Variants of a minibinder against a ribosomal protein acetyltransferase

The target is [ribosomal protein bS18]-alanine N-acetyltransferase, from the Terrabacteria group: MVNVRKMEFRDIKKVVELEEKYLLESLGEKLLASELSEKNNGVSFYVIENDDVVIGYIGRYYFFQEAEVLNFVVDESYQRQGYGQKLFDKMVKDMKDVKKITLEVRASNIKGINFYTKNGFKQVGVRKKYYKNGEDALLLLKEFI

Our starting binder has 72 residues: METLPEDAEIIVIDEDGNEHRFAVRVVPNPDDPDGEIIEVTVTEPLNAEVHFLLKRAAYRLAEKYGLPKRIV

The predicted pose of the binder on its target:
Amino acid sequence: MVNVRKMEFRDIKKVVELEEKYLLESLGEKLLASELSEKNNGVSFYVIENDDVVIGYIGRYYFFQEAEVLNFVVDESYQRQGYGQKLFDKMVKDMKDVKKITLEVRASNIKGINFYTKNGFKQVGVRKKYYKNGEDALLLLKEFI
Amino acid sequence: METLPEDAEIIVIDEDGNEHRFAVRVVPNPDDPDGEIIEVTVTEPLNAEVHFLLKRAAYRLAEKYGLPKRIV
């Protein structure tokens, strides 16, 4: 059974495994635990689980009707089955008054760019040499009316 | 209400103990002619850890001063 819910402390170990396997750079156990323990910091993390196994997560900041996507990963074995979309949709639904969502994405991440474009994001800028390897970031924006 | 110091910085320390500094200023909000926005300037490439730490600090600063923020 597939379920999308808020991340809990018990999910951190599996989330770190997903980050390390798929993202090359992970937020890590300390940062995730710190963000889950803090009140009033505008952050939320969501997990998607299949038969009680966490297979993906998405994180975002949300403040002053504006949101920013942090990390977003789905286990490769479960990709192209709509699970990324379920995560994204749940995150958006919980932000009832959101006017904007922004994010940075590596210019080379074509799959991520295509996913965001399908979901109404448009490129609004470039941050030159934003990433450690010297790669540019594309700044993407989704607006709500 | 507190005001942001003129020469404010966000300072984050990564897992390796390296310091990363980001200039912070309050500027007119391009999306709100009567409002201000906290602008955080990035002049160096970021890895995922530093980027998360920066966003966390920027959101906490925005909450403290009651202003929206952007990282440029």

Let's look at the site. The target offers hydrophobic and aromatic side chains, including L27, L31, Y61, F63, F64, L70 and Y130, among acidic ones such as E25, E35, E68 and E104. The binder meets them mainly with its first helix. All the structures and binding outcomes here are computed predictions, not measurements. Each design is made from the best one so far, which we call the parent, and is compared with it.

1. We begin with K55N, in the binder's helix. The lysine lies against target Y61 and E68 and forms salt bridges with E68 and E104. The replacement is predicted to leave binding about the same, so we keep the parent. Asparagine makes a hydrogen bond to E68, which may offset the lost charge pairs.

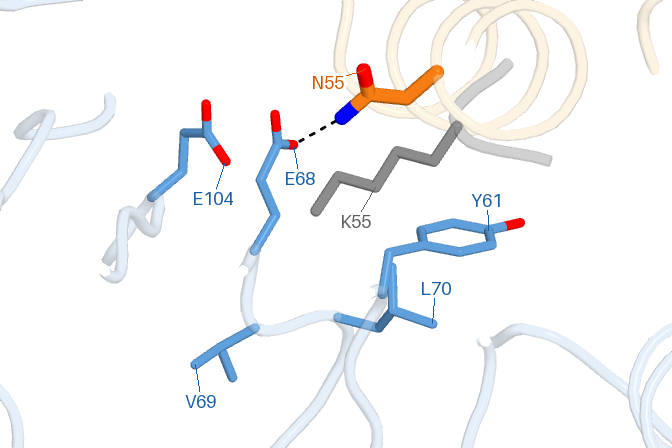
K55N with target Y61, E68 and E104, showing the old side chain in gray, the new one in orange and target residues in blue. In every panel, a dashed line is a polar contact in that particular model; some don't hold up in repeat predictions, and the text doesn't count them.

2. D31E lengthens an acidic side chain in a binder loop, where the aspartate just grazes target K100. Predicted binding hardly moves, and D31 stays. The glutamate forms a salt bridge with K100 but also comes near target E66, so attraction and repulsion may cancel.

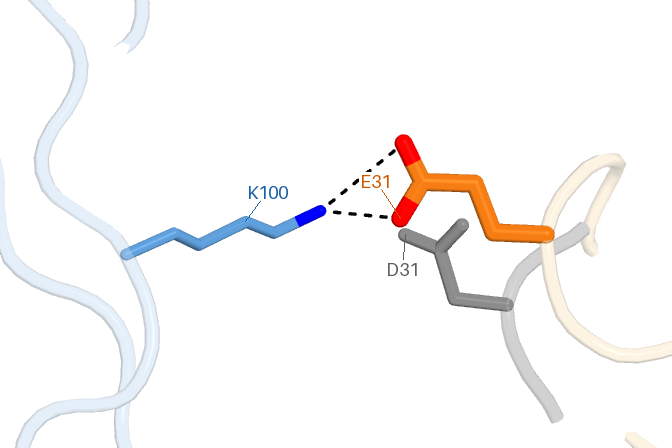
D31E beside target K100.

3. P45F replaces a loop proline that has no lasting contact with the target. This design is predicted to bind about as well as the parent, which we retain. The phenylalanine finds no steady partner either, so its extra hydrophobic surface presumably goes unused.

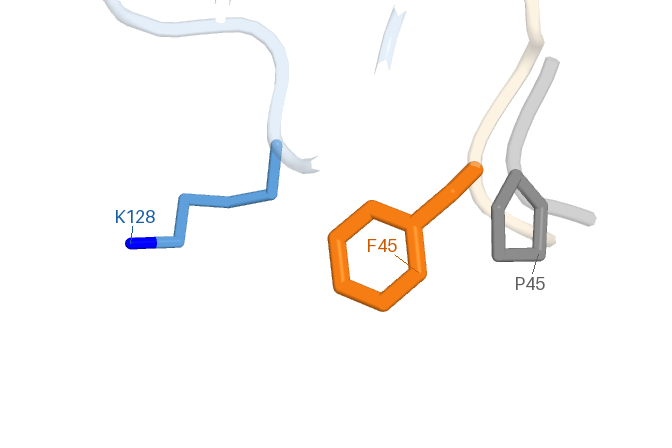
P45F near target K128, with the old binder overlaid on the new pose.

4. With K55T we return to the lysine that pairs with target E68 and E104. Binding is predicted to be essentially unchanged, and the lysine remains. Threonine only brushes E68. Taken with the asparagine, this suggests that the salt bridges bring little net benefit, perhaps because charged groups must shed water to pair.

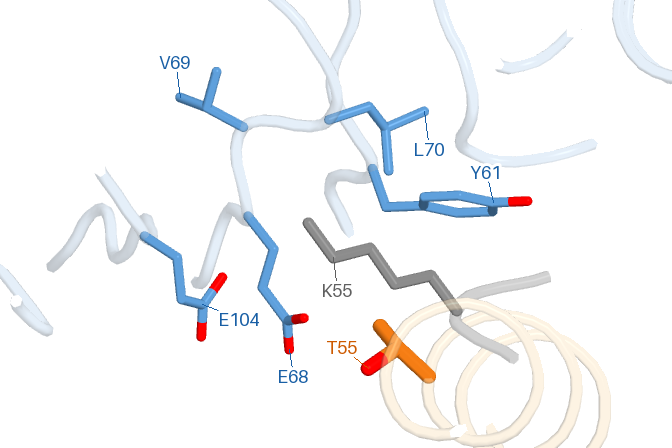
K55T among target Y61, E68, L70 and E104.

5. Now we take two loop replacements together, E15D and G66N. Binder E15 has no steady target contact, and G66 lightly touches target F64. The pair is predicted to strengthen binding, and this design becomes the parent. D15 still makes no regular contact, N66 skims target F63 and F64, and binder E63 settles against target N41. These small changes don't clearly explain the gain, and we can't credit either replacement alone.

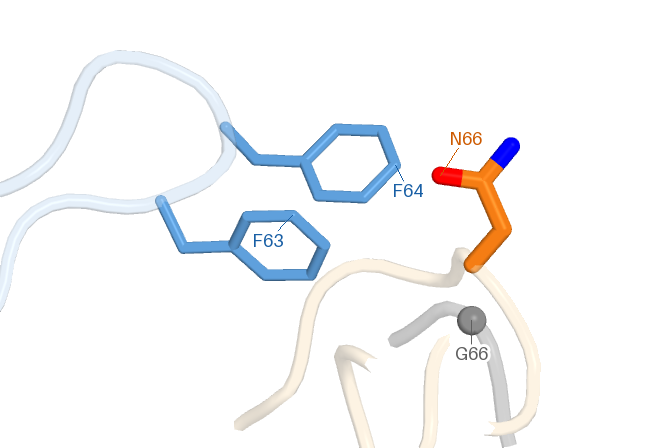
G66N next to target F63 and F64.

6. F52R puts a charged side chain in the helix, where phenylalanine rests on target L27, L31 and L70. The design is predicted to bind better, so we carry R52 forward. The arginine only grazes L27 and L31, while binder R56 now leans on L31 and binder E63 leaves target N41. The contacts give no obvious explanation, though a positive charge may suit this acidic site.

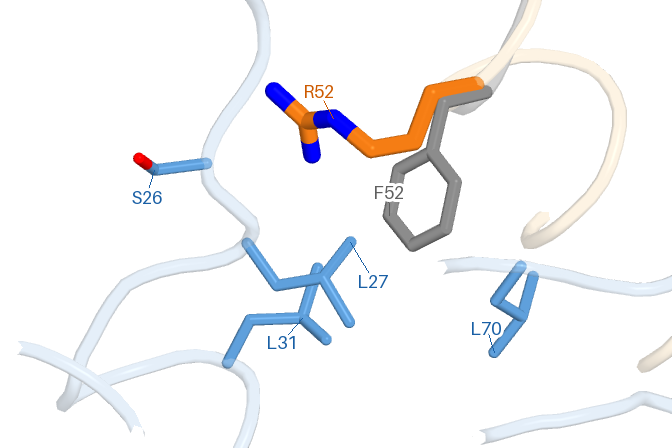
F52R with target S26, L27, L31 and L70.

7. Next come A48R and E63L, at opposite ends of the helix. A48 sits against target E25, Y130 and Y131, with a backbone-to-backbone hydrogen bond to Y130. E63 has glancing contacts with target N40, N41, G42 and F63. Predicted binding stays level, and neither replacement is kept. R48 preserves the alanine's contacts and adds hydrogen bonds to target N71 and the backbone of E25 and L70, while L63 lies on N41 and F63. Notice that more contacts need not mean better predicted binding.

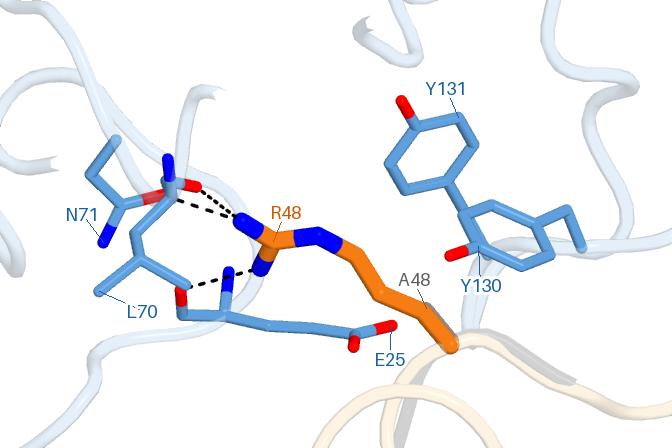
A48R with target E25, L70, N71, Y130 and Y131.

8. H51Y and E63D also both fall in the helix. The histidine rests against target R127 and Y130 and hydrogen-bonds to Y130, while E63 skirts the target around N41 and F63. Together they are predicted to weaken binding, so the parent stands. Y51 touches the same neighbors but hydrogen-bonds to R127 instead, D63 just reaches F63, and binder A48 loses contact with target Y131. The lost bond to Y130 may matter, but this design can't separate the two replacements.

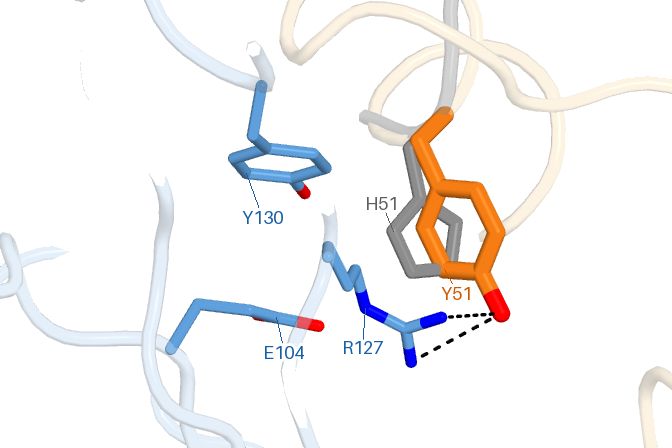
H51Y beside target E104, R127 and Y130.

9. N47L changes the loop residue just before the helix, an asparagine in faint contact with target Y130. We see no real change in predicted binding and keep N47. Leucine only skims target K129 and Y130, probably burying too little surface to help. Binder K55 also loses its salt bridge to target E68.

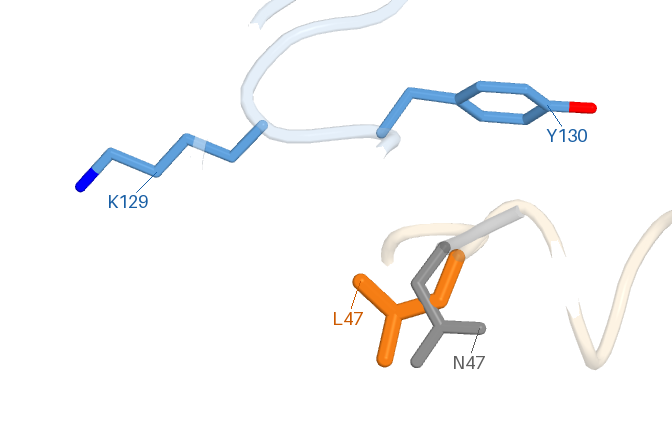
N47L near target K129 and Y130.

10. E49R reverses the charge of a helix residue with no steady target contact. The design is predicted to bind much like the parent and is set aside. The arginine comes just within reach of target E25 without forming a salt bridge, so this position may be too peripheral to matter much.

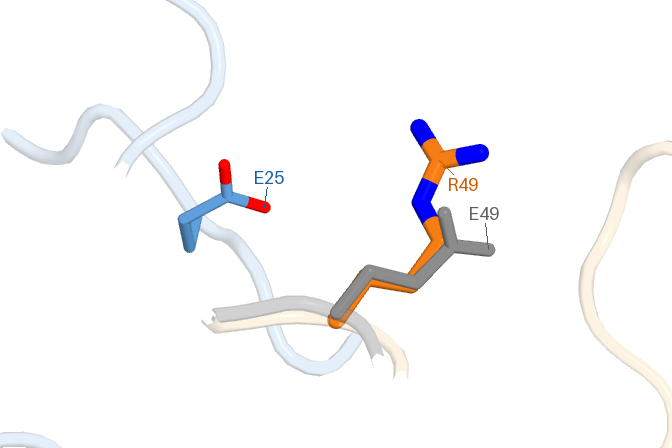
E49R with target E25.

11. Here is H51Y by itself, replacing the histidine that touches target R127 and hydrogen-bonds to Y130. This design is predicted to bind worse, and H51 stays. Again tyrosine lies against both residues and moves the hydrogen bond to R127. So this replacement is unfavorable on its own, likely because the smaller histidine ring places a polar atom well for Y130.

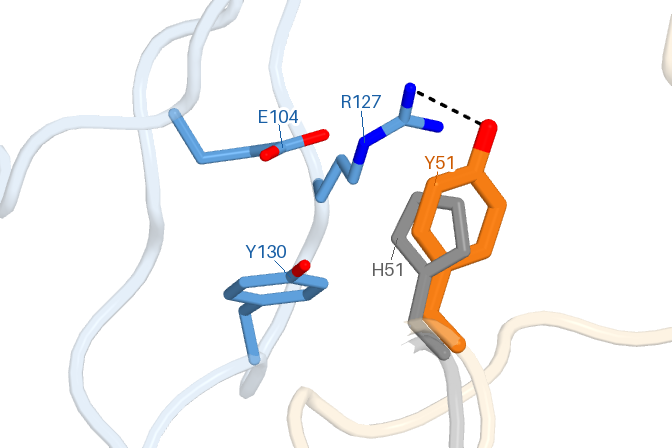
H51Y with target R127, Y130 and E104.

12. A48I and P68F enlarge two binder residues: the helix alanine that meets target E25, Y130 and Y131, and a loop proline resting on target F64. The combination is predicted to weaken binding, and we drop both. I48 keeps the alanine's contacts, and F68 spreads across target F63, F64 and E66. Binder R52 gains hydrogen bonds, but binder K55 and R56 lose their packing against target E68 and Y61, respectively. The added bulk may shift the helix, though we can't say which replacement is responsible.

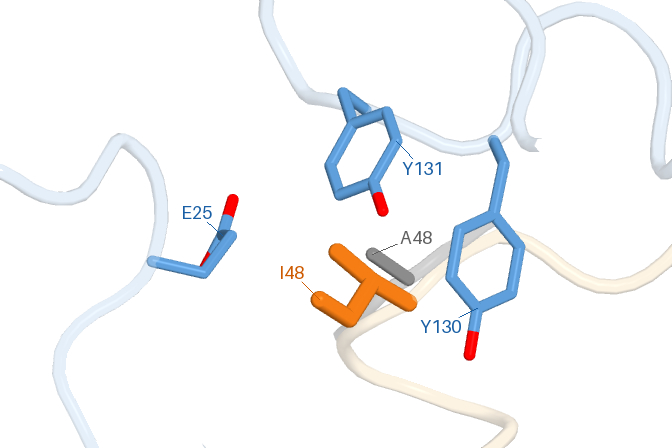
A48I among target E25, Y130 and Y131.

13. Y59R and R60H alter neighbors in the helix. Y59 lies against target G42, Y61 and F63 and hydrogen-bonds to the G42 backbone, while R60 pairs with target E35 and E38. Binding is predicted to hold about steady, so the parent is unchanged. R59 forms a salt bridge with E35 and touches target V43 and Y61, while H60 scarcely reaches E38. One arginine may be standing in for the other at E35.

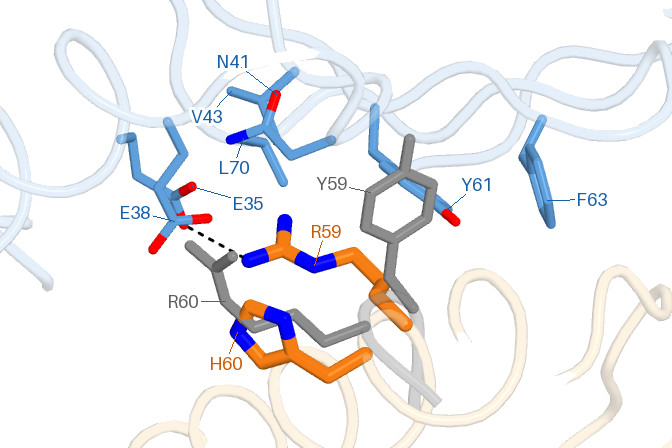
Y59R and R60H with target E35, E38, V43, Y61 and F63.

14. E49N puts a neutral amide in place of the helix glutamate that lacks a regular target partner. Predicted binding is about the same, and E49 remains. Like arginine, asparagine merely brushes target E25, which suggests that charge matters little here.

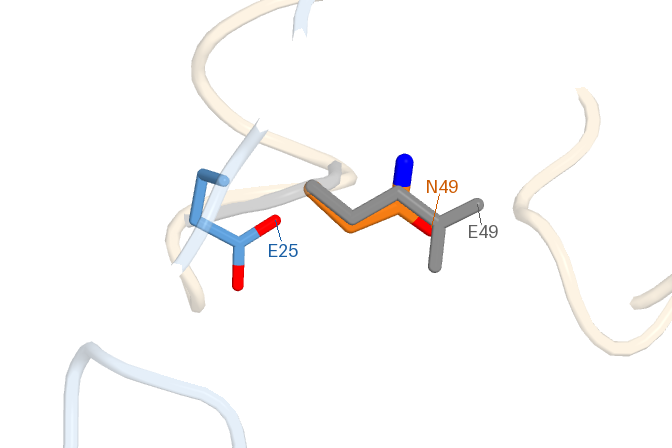
E49N near target E25.

15. R56L replaces a mid-helix arginine that rests on target L31 and Y61, hydrogen-bonds to S34 and forms a salt bridge with E35. The design is predicted to bind neither better nor worse, and we keep the parent. Leucine retains only the L31 contact, while binder Y59 shifts from target F63 toward E68 and L70. Hydrophobic contact may be making up for the lost polar bonds.

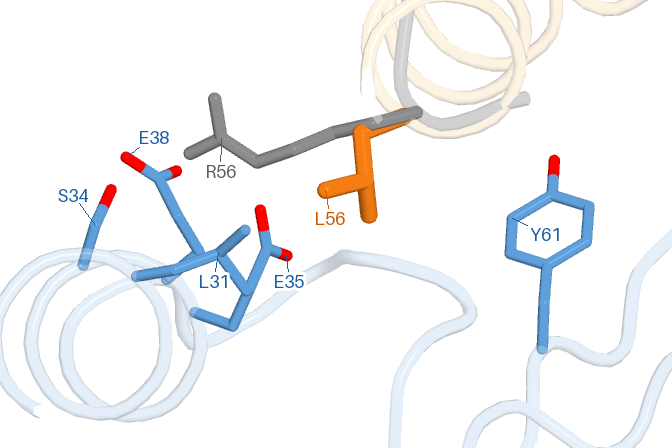
R56L with target L31, S34, E35 and Y61.

16. R56F exchanges that same arginine, with its contacts to target L31, S34, E35 and Y61, for an aromatic ring. This is predicted to strengthen binding, and the design becomes the parent. F56 lies against target L31, E35 and L70. Binder Y59 again moves toward E68 and L70, and binder E63 regains target N41. Since leucine produces a similar Y59 shift without the gain, the ring's broader reach is the likelier reason.

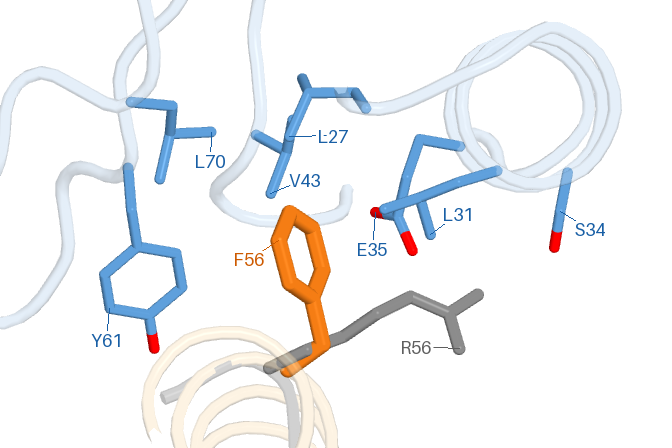
R56F among target L31, S34, E35, Y61 and L70.

17. Now we try Y59R alone. In this parent the tyrosine sits against target V43, Y61, E68 and L70 and hydrogen-bonds to E68. The design is predicted to bind far worse, so Y59 stays. Arginine keeps V43 and Y61 but gives up E68 and L70, and it pairs with target E35 as binder R60 loses that salt bridge. Recall that design 13 tolerates R59 alongside R56 and H60. The tyrosine may matter more once it sits beside F56, or R59 and R60 may compete for E35.

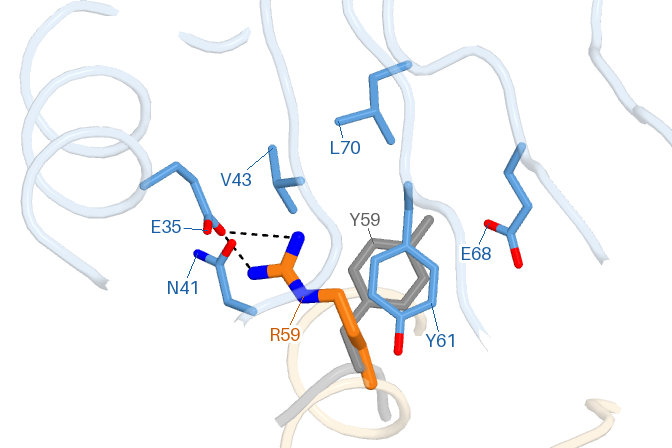
Y59R with target E35, V43, Y61, E68 and L70.

The best of the series is design 16, which carries E15D, F52R, R56F and G66N. It is predicted to bind far better than the starting binder, and its interface is modelled with confidence.

Here is its sequence: METLPEDAEIIVIDDDGNEHRFAVRVVPNPDDPDGEIIEVTVTEPLNAEVHRLLKFAAYRLAEKYNLPKRIV

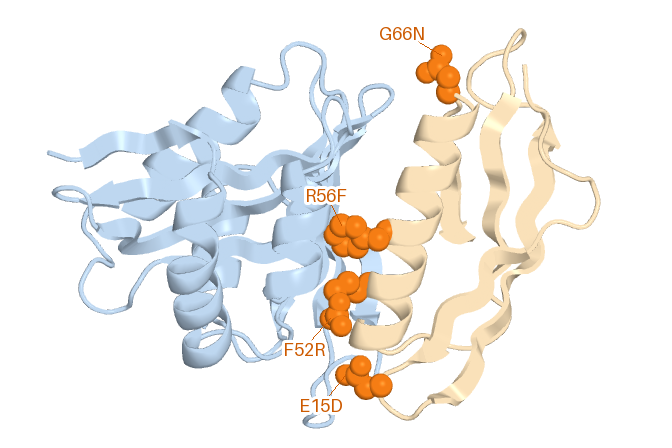
The final complex, with the target in pale blue, the binder in pale orange and side chains that differ from the start as orange spheres.

So what does this target want from a binder? The predictions favor a helix with two aromatic residues at its center: F56 against target L31, E35 and L70, and Y59 against V43, Y61 and L70, with a hydrogen bond to E68. They favor histidine at binder position 51, bonded to target Y130. At 52 they prefer arginine to phenylalanine, and in the final model that arginine pairs with target E25 and rests on L27.

Around this core, binder A48 makes a backbone hydrogen bond to target Y130, and binder A62, E63, N66 and P68 cover target F63 and F64. Binder K55, R60 and K69 pair with the target's glutamates, although position 55 accepts small polar residues in the starting design. D15 and N66 are supported only as a pair, and the replacements tried at 31, 45, 47 and 49 make little difference.

The predictions argue against tyrosine at 51, against combining isoleucine at 48 with phenylalanine at 68, and most strongly against arginine at 59 when F56 and R60 are in place.